The target is the bacterial large ribosomal subunit protein uL18.

Target sequence: MITKPDKNKTRQKRHQRVRNKISGTAECPRLNVFRSNTNIYAQLIDDVAGVTLVSASSNEKDFKAGTKTEQATEVGKLVAERAVAAGHKKVVFDRGGYIYHGRVKALAEAARENGLEF

Starting binder sequence: SKEEIDKLFKEFDKEFRRVGKKVSPDEIRMFRFVMNEMRSMLKNGKPPSREELRSLMRDIAKEFKNKRLRRLFRRAEKLLEEFR

Structure prediction before any mutation:
Amino acid sequence: MITKPDKNKTRQKRHQRVRNKISGTAECPRLNVFRSNTNIYAQLIDDVAGVTLVSASSNEKDFKAGTKTEQATEVGKLVAERAVAAGHKKVVFDRGGYIYHGRVKALAEAARENGLEF
Amino acid sequence: SKEEIDKLFKEFDKEFRRVGKKVSPDEIRMFRFVMNEMRSMLKNGKPPSREELRSLMRDIAKEFKNKRLRRLFRRAEKLLEEFR
Repeated sequence: MITKPDKNKTRQKRHQRVRNKISGTAECPRLNVFRSNTNIYAQLIDDVAGVTLVSASSNEKDFKAGTKTEQATEVGKLVAERAVAAGHKKVVFDRGGYIYHGRVKALAEAARENGLEF
Repeated sequence: SKEEIDKLFKEFDKEFRRVGKKVSPDEIRMFRFVMNEMRSMLKNGKPPSREELRSLMRDIAKEFKNKRLRRLFRRAEKLLEEFR
């Protein structure tokens, strides 16, 4: 009876961790996706070095107009092209707790079509 | 300083836990993502760039429904400006 409230808070904290078990390296970086109502963001992350290797987003200056899904496709293409130009090919996909459909799926499929393997 | 940054992010985590019951899973992801990137930039001086992080923070701040979380996020943004 001494510790039950503390156990509940401890479990709650663990459930709130953002990047649970997926980790990127220089040889197999983590393709991370974050989606706002207006924009979509993709980052290729080396978690060992603690650096972002490449990125792309629909929030960039002069980003091409389109529907949210068309922008997601373009972000996937851009991050893949930048990754390939930087010498990356194999990645682990981190959908960040999103369901694999809609904009997240469009981004991931475009990234595959443009050179990333996952 | 590095110690000042660590103390600041401990304060943010404390305040975040106070509002945590009323924070949606999406708001948790938004806040944690930005806090991690901000901490990494401040401690390591690596991407994302300061401008990119600020733009991201402004983009997602519009989606916070919790007023205390939104206020905490704006305080974090202001501190980012201080560290240049």

The structures and binding effects described here, however plausible, are computed predictions and have not been measured.

The first trial, R17D/L56W/D59Q/E63N, is predicted to leave binding about where it was. The binder adopts a different pose. Its residue 59 exchanges hydrogen bonds with target S36, N39 and Y41 for bonds to Y98 and the V33 backbone, while its residue 63 moves from target N37 to R30. Binder W56 bonds to the target R35 backbone, whereas leucine lay against F34 and Y41. One arrangement appears as good as the other, and the starting design is kept.

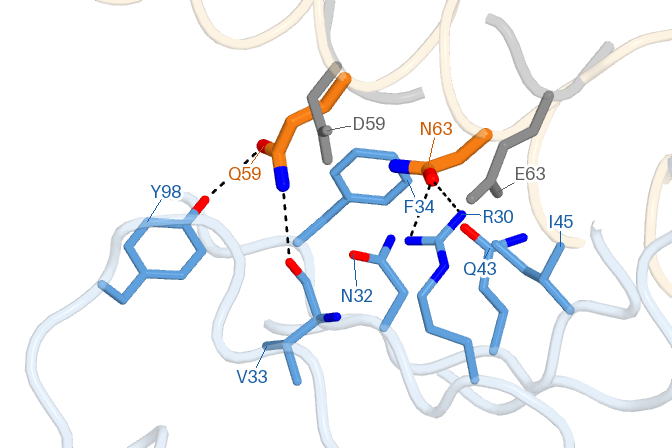
D59Q and E63N near target R30, V33, F34 and Y98, with the old binder laid onto the new pose, old side chains gray, new ones orange and target residues blue. Throughout, dashed lines are the polar contacts of just the one model drawn; the discussion ignores those that don't recur across predictions.

With E37A/N44H/P48F/E52V in place, the binder is predicted to far outperform the starting design. The pose shifts and three idle positions engage: binder H44 meets target V51, F48 lies on target Q43, T52 and S55, and V52 rests against target Y41, N59 and E60. Added nonpolar contact, and one less carboxylate near target E60, may outweigh the hydrogen bonds that binder E63 loses. All four substitutions are carried forward.

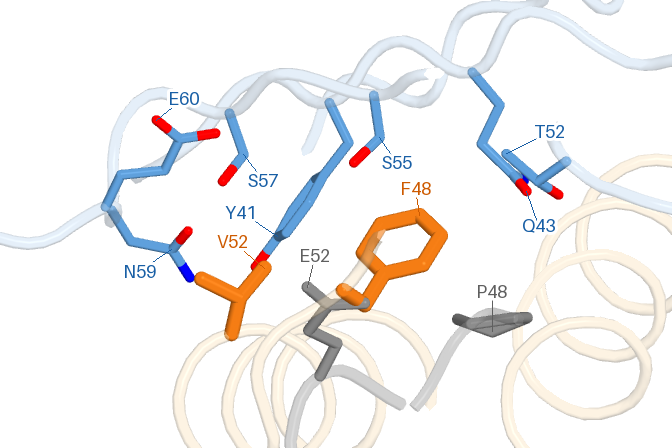
E52V and P48F beside target Y41, Q43, S55, N59 and E60.

Predicted affinity improves with G20E/D26M/R29Y/I60V. Binder R29 merely leaned on target G96 and G97. Tyrosine hydrogen-bonds to target N32 and the backbones of V33 and D94, and fits against V33, R95, G96 and Y98. Binder M26 adds contact with target G97 and Y98. A glycine-rich loop exposes backbone that plausibly suits a flat ring, although the credit cannot be divided. All four substitutions are kept.

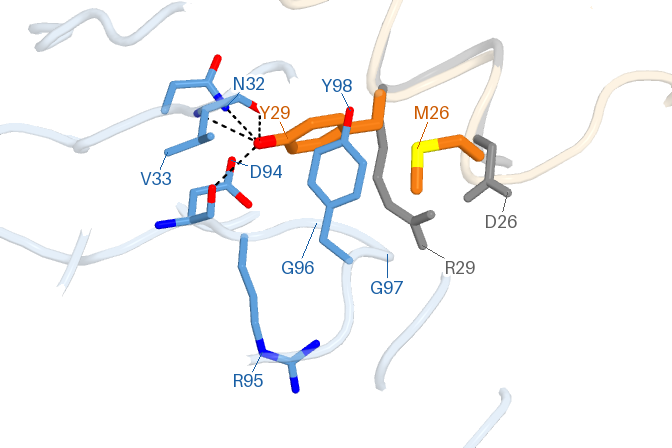
R29Y and D26M with target N32, V33 and residues D94 to Y98.

M26V/A37N/P47L/F48T is predicted to give much weaker binding. Binder residue 26 lets go of target G97 and Y98, and binder loop residues 47 and 48 release target Q43, T52, V54 and S55. Binder N37 now reaches target Q43, apparently small compensation for losses at two separate patches.

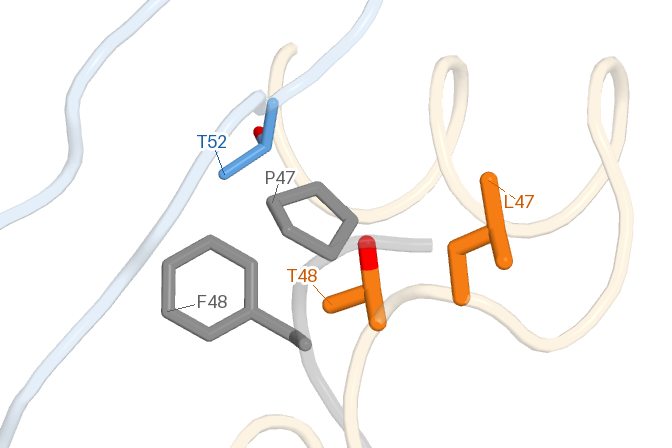
P47L and F48T near target T52, with the old binder laid onto the new pose.

Carrying Y29Q/F48S/L56F/D59V, the binder is expected to fall far below the best design so far. It sits in a different pose, with Q29 bonded to target H15 and S48 making no lasting contact. Binder V59 has no side-chain oxygen to maintain the bonds to target S36, N39 and Y41. Removing several anchors together probably undoes the earlier fit.

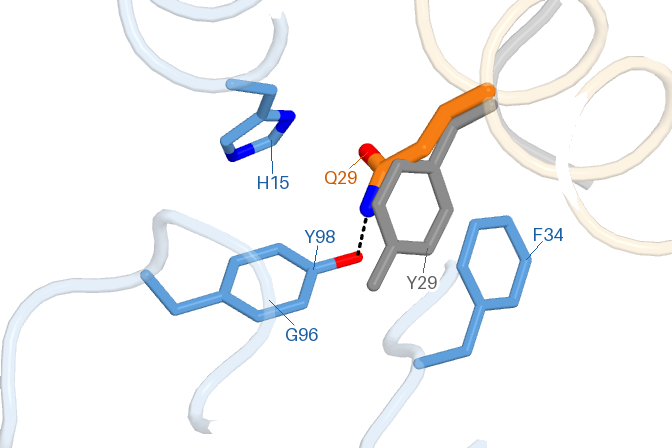
Y29Q with target H15, F34, G96 and Y98, the old binder superimposed on the new pose.

Computed affinity is severely compromised by R32N/F33L/F48P/V52A. Binder L33 keeps target F34 and Q43 but gives up N32, V33 and Y41, while binder P48 and A52 only graze the surface, and the pose shifts. Removing the positive charge of binder R32 from beside target K21 seems unable to offset the shrinking of three hydrophobic side chains.

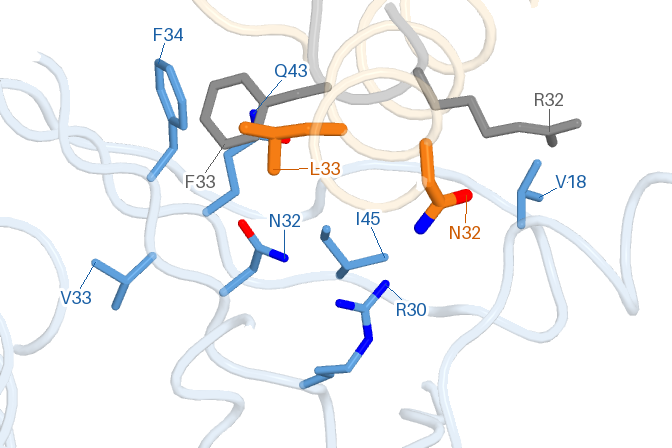
F33L and R32N among target V18, N32, V33, F34 and Q43.

For P25N/F33A, the predicted result is essentially no change in binding. Binder residue 25 is out of contact either way. Alanine at 33 surrenders the ring's contacts with target N32, V33, F34, Y41 and Q43, keeping just the bond from its own backbone to Q43. The contacts do not explain why so large a truncation is tolerated. Neither substitution is retained.

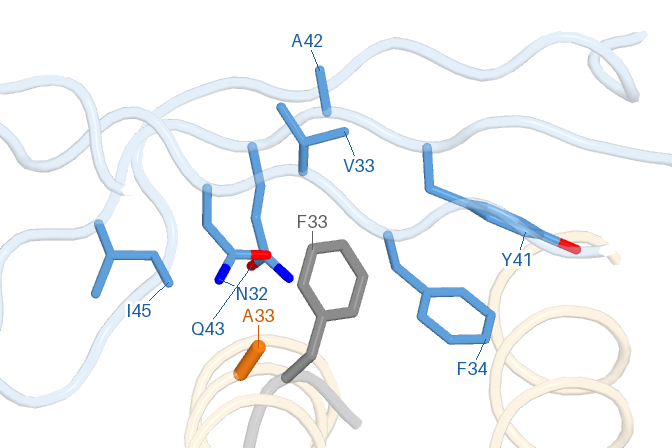
F33A facing target N32, V33, F34, Y41 and Q43.

With Y29V/A37P, the binder is predicted to trail the best design so far by a wide margin. Binder V29 touches only target G96 and forms none of tyrosine's hydrogen bonds. Binder P37 meets target Q43, but proline lacks the amide hydrogen a helix needs. Either change could underlie the shifted pose, in which binder P47 leaves target V54 and S55.

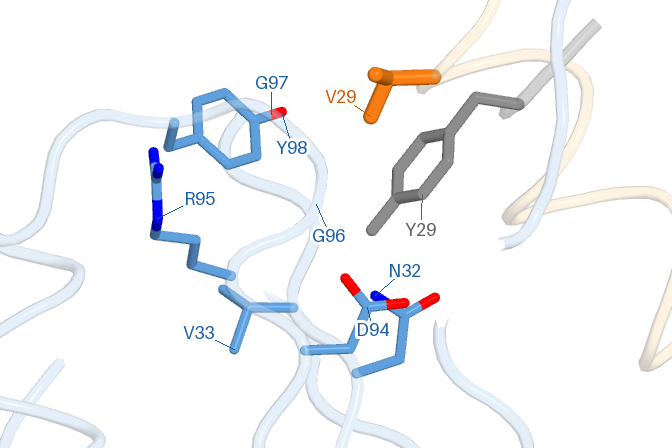
Y29V beside target N32, V33, D94 and G96.

Modelled affinity drops sharply with Y29W/N36K/F48N/D59T. No reliable bound arrangement emerges, so the new contacts are unknown. The replaced residues served target N32 and the G96 loop, I45, the Q43 and S55 surface, and the polar cluster around S36, so the damage may have several sources.

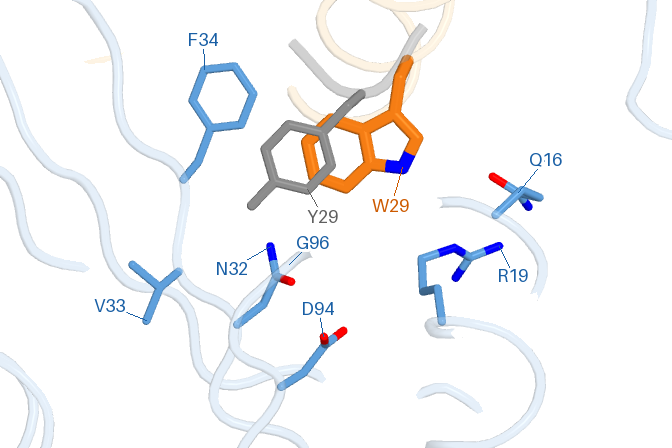
Y29W with target Q16, R19, N32, F34 and G96.

The predicted result of M41F/S55Q is better binding. Binder residue 41 makes no persistent target contact before or after, and Q55 only brushes target Y41 and N59, as serine did, along with N39. Elsewhere, the backbone of binder N36 gains a bond to target T52 and binder D59 meets target F34, while binder H44 leaves target V51. The benefit may be indirect, since the substituted residues' own contacts hardly account for it. Both substitutions are carried forward.

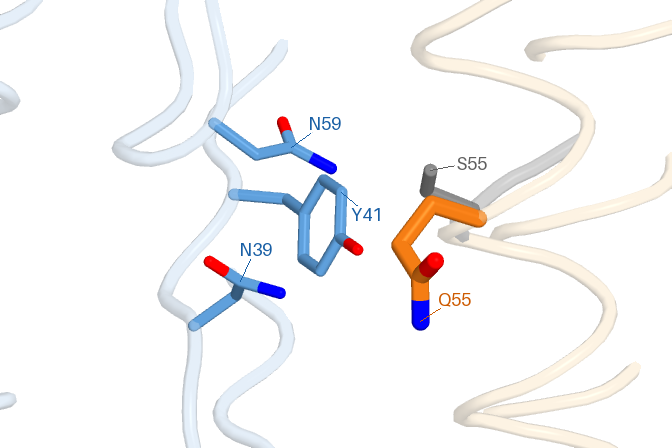
S55Q near target N39, Y41 and N59.

Once A37H/R39M/F48Y/L56F is introduced, the binder is computed to do far worse than the best design so far. It cannot be placed on the target with confidence. Binder A37, F48 and L56 all faced the target's strands, near T52, Q43 and Y41 respectively, and each becomes larger. Crowding is possible, but there are no new contacts to confirm it.

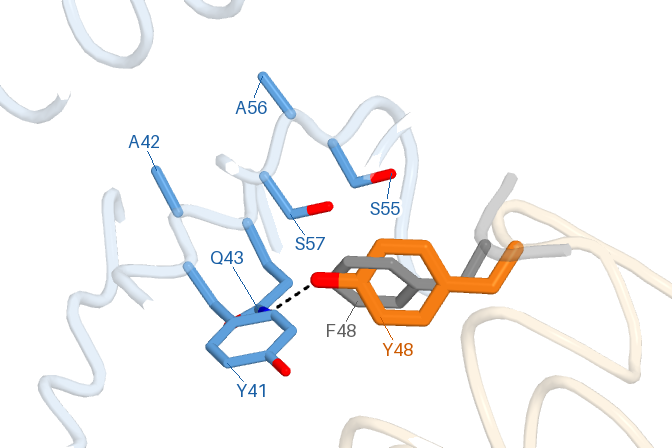
F48Y with target Y41, Q43, S55 and S57.

Predicted affinity declines with Y29E/R32T/N36R/Q55N. Binder E29 loses tyrosine's hydrogen bonds and brings a negative charge close to target D94. That cost seems to exceed any gain from binder T32, which ends the like-charge pairing with target K21, or binder R36, which lies along target I45, G50 and V51 and bonds to the G50 backbone.

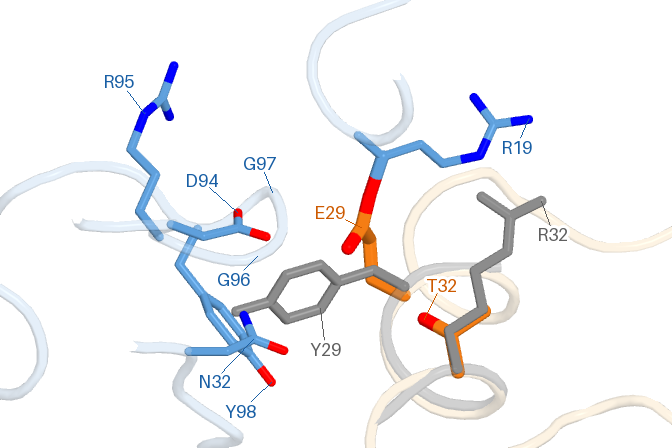
Y29E and R32T near target R19, N32, D94 and G96.

In brief, M26L/S40P is expected to bind much more weakly. Binder L26 keeps target Y98 but loses G97. Binder P40 still touches target T52, without serine's hydrogen bond to its backbone. A proline within the second helix may also distort it, though the two substitutions' effects cannot be separated.

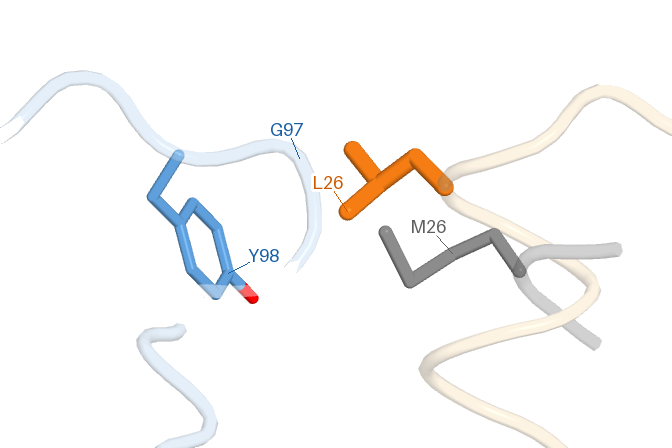
M26L beside target G97 and Y98.

With N36A/P47G in place, the binder is expected to roughly match the best design so far. Binder A36 retains only glancing contact with target I45 and T52, and G47 trades proline's fit against target T52, V54 and S55 for a bond from its backbone to S55. New contacts from binder S40, H44 and K46 to target V51 may compensate. The pair is not adopted.

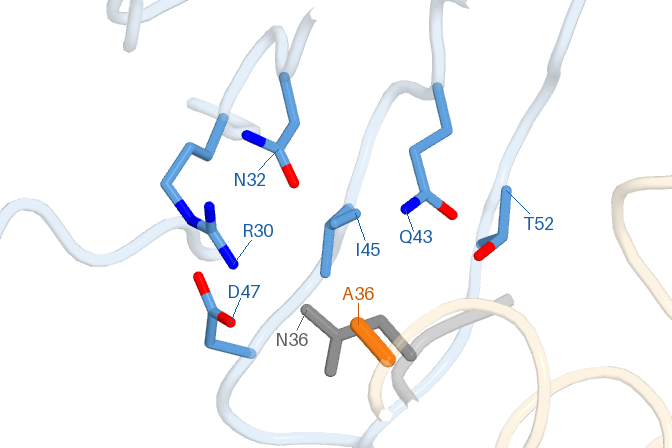
N36A near target Q43, I45 and T52.

Computed affinity suffers greatly under K43R/V52I/D59E/V60R. Binder I52 and R60 keep their predecessors' partners, and E59 even adds a bond to target T38, although the backbone of binder L56 loses its bond to target Y41. These modest differences explain little. One possible cost is arginine's bulk and charge against target F34, where the nonpolar isoleucine and valine were both accommodated.

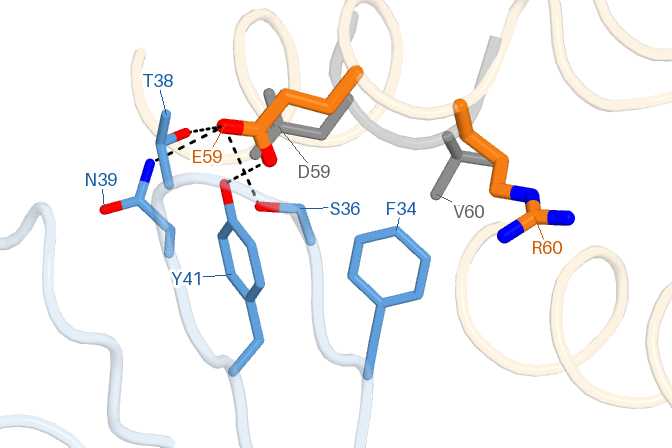
D59E and V60R with target F34, S36, T38, N39 and Y41.

Bearing Y29H/S40T, the binder is predicted to be about level with the best design so far. Binder H29 loses the bonds to target N32 and D94, but keeps the one to the V33 backbone and lies against G96 and Y98. Binder T40, with a hydroxyl like serine's, preserves the bond to the target T52 backbone. The essential chemistry seems to survive, but neither substitution is kept.

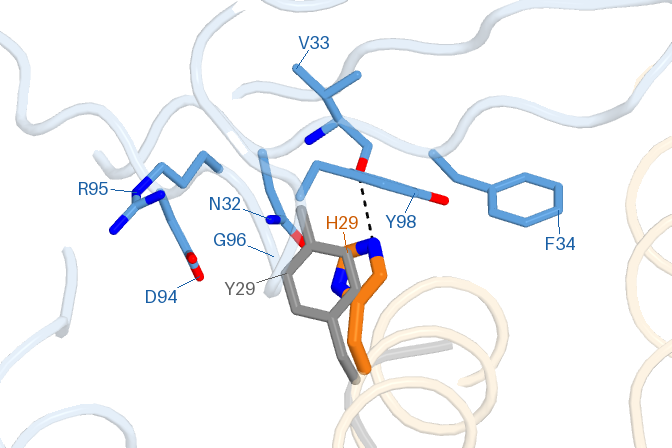
Y29H among target N32, V33, D94, G96 and Y98.

Modelled affinity is reduced by F33Y/D59E. Binder Y33 adds hydrogen bonds to the backbones of target Y41 and A42, and E59 again reaches target T38. As in the other trial with E59, binder L56 loses its backbone bond to target Y41, suggesting that the longer acid nudges the third helix. Extra hydrogen bonds need not repay the cost of stripping water from polar groups.

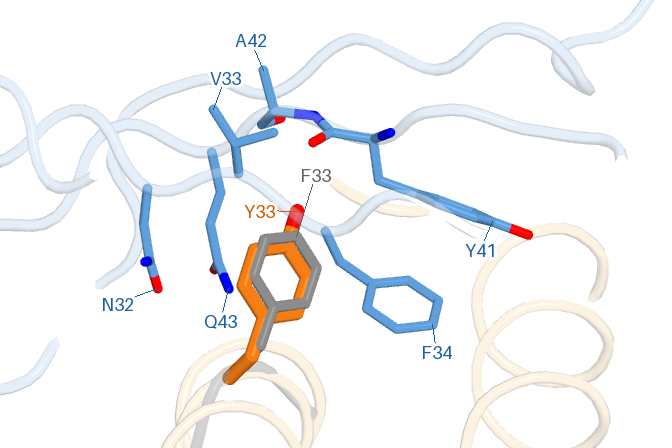
F33Y facing target F34, Y41, A42 and Q43.

For P25L/L56H, the predicted outcome is far poorer binding. Binder L25 gains contact with target V18, but H56 loses target F34 and its own backbone bond to target Y41, and binder V52 also parts from that tyrosine. Polar histidine probably suits this aromatic patch less well than leucine, though it is not tested alone.

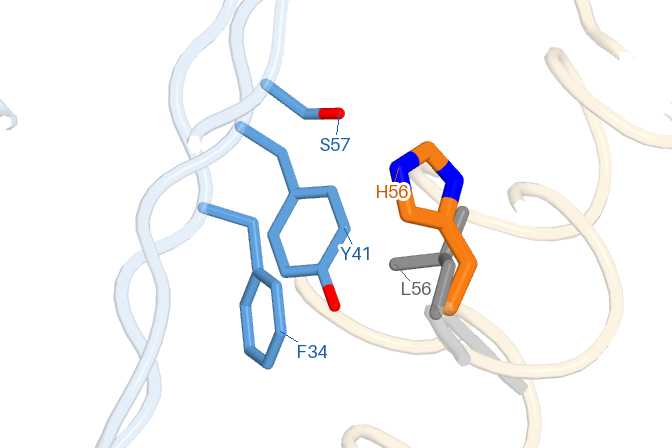
L56H beside target F34, Y41 and S57.

The best design overall comes from the tenth trial and combines E37A/N44H/P48F/E52V, G20E/D26M/R29Y/I60V and M41F/S55Q. It is predicted to bind far better than the starting design, through a confidently modelled interface.

Final binder sequence: SKEEIDKLFKEFDKEFRRVEKKVSPMEIYMFRFVMNAMRSFLKHGKPFSREVLRQLMRDVAKEFKNKRLRRLFRRAEKLLEEFR

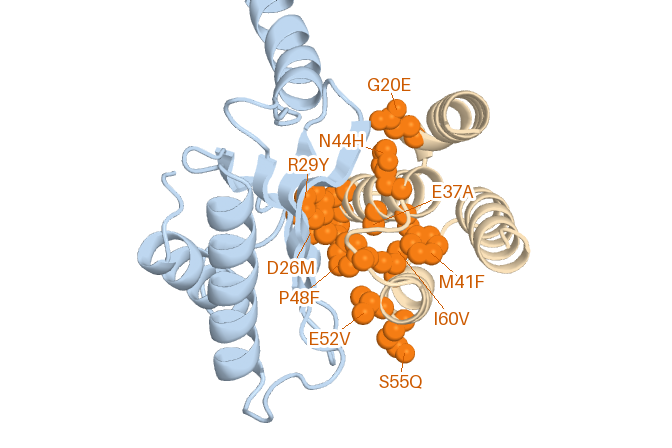
The whole final complex, with the target pale blue, the binder pale orange and side chains that differ from the start as orange spheres.

The predictions favor a binder that covers the target's strands with hydrophobic side chains and hydrogen-bonds around their edges. On the binder, that means phenylalanine at 48 against target Q43 and S55, with V52, L56, V60 and M30 around target Y41 and F34. Every replacement of binder F48 accompanies a large predicted loss, though always alongside other substitutions.

Binder position 29 favors a ring able to bond to the target V33 backbone, tyrosine or apparently histidine, with methionine at 26 reaching target G97 and Y98. Position 40 suits a small hydroxyl side chain for the target T52 backbone, and position 59 suits aspartate for target S36, N39 and Y41. Binder F33, N36 and P47 tolerate smaller residues despite their contacts.

The predictions argue against proline at binder positions 37 and 40, an acid near target D94, polar or charged replacements at binder 56 and 60 beside target F34, and lengthening binder D59 for the sake of another hydrogen bond.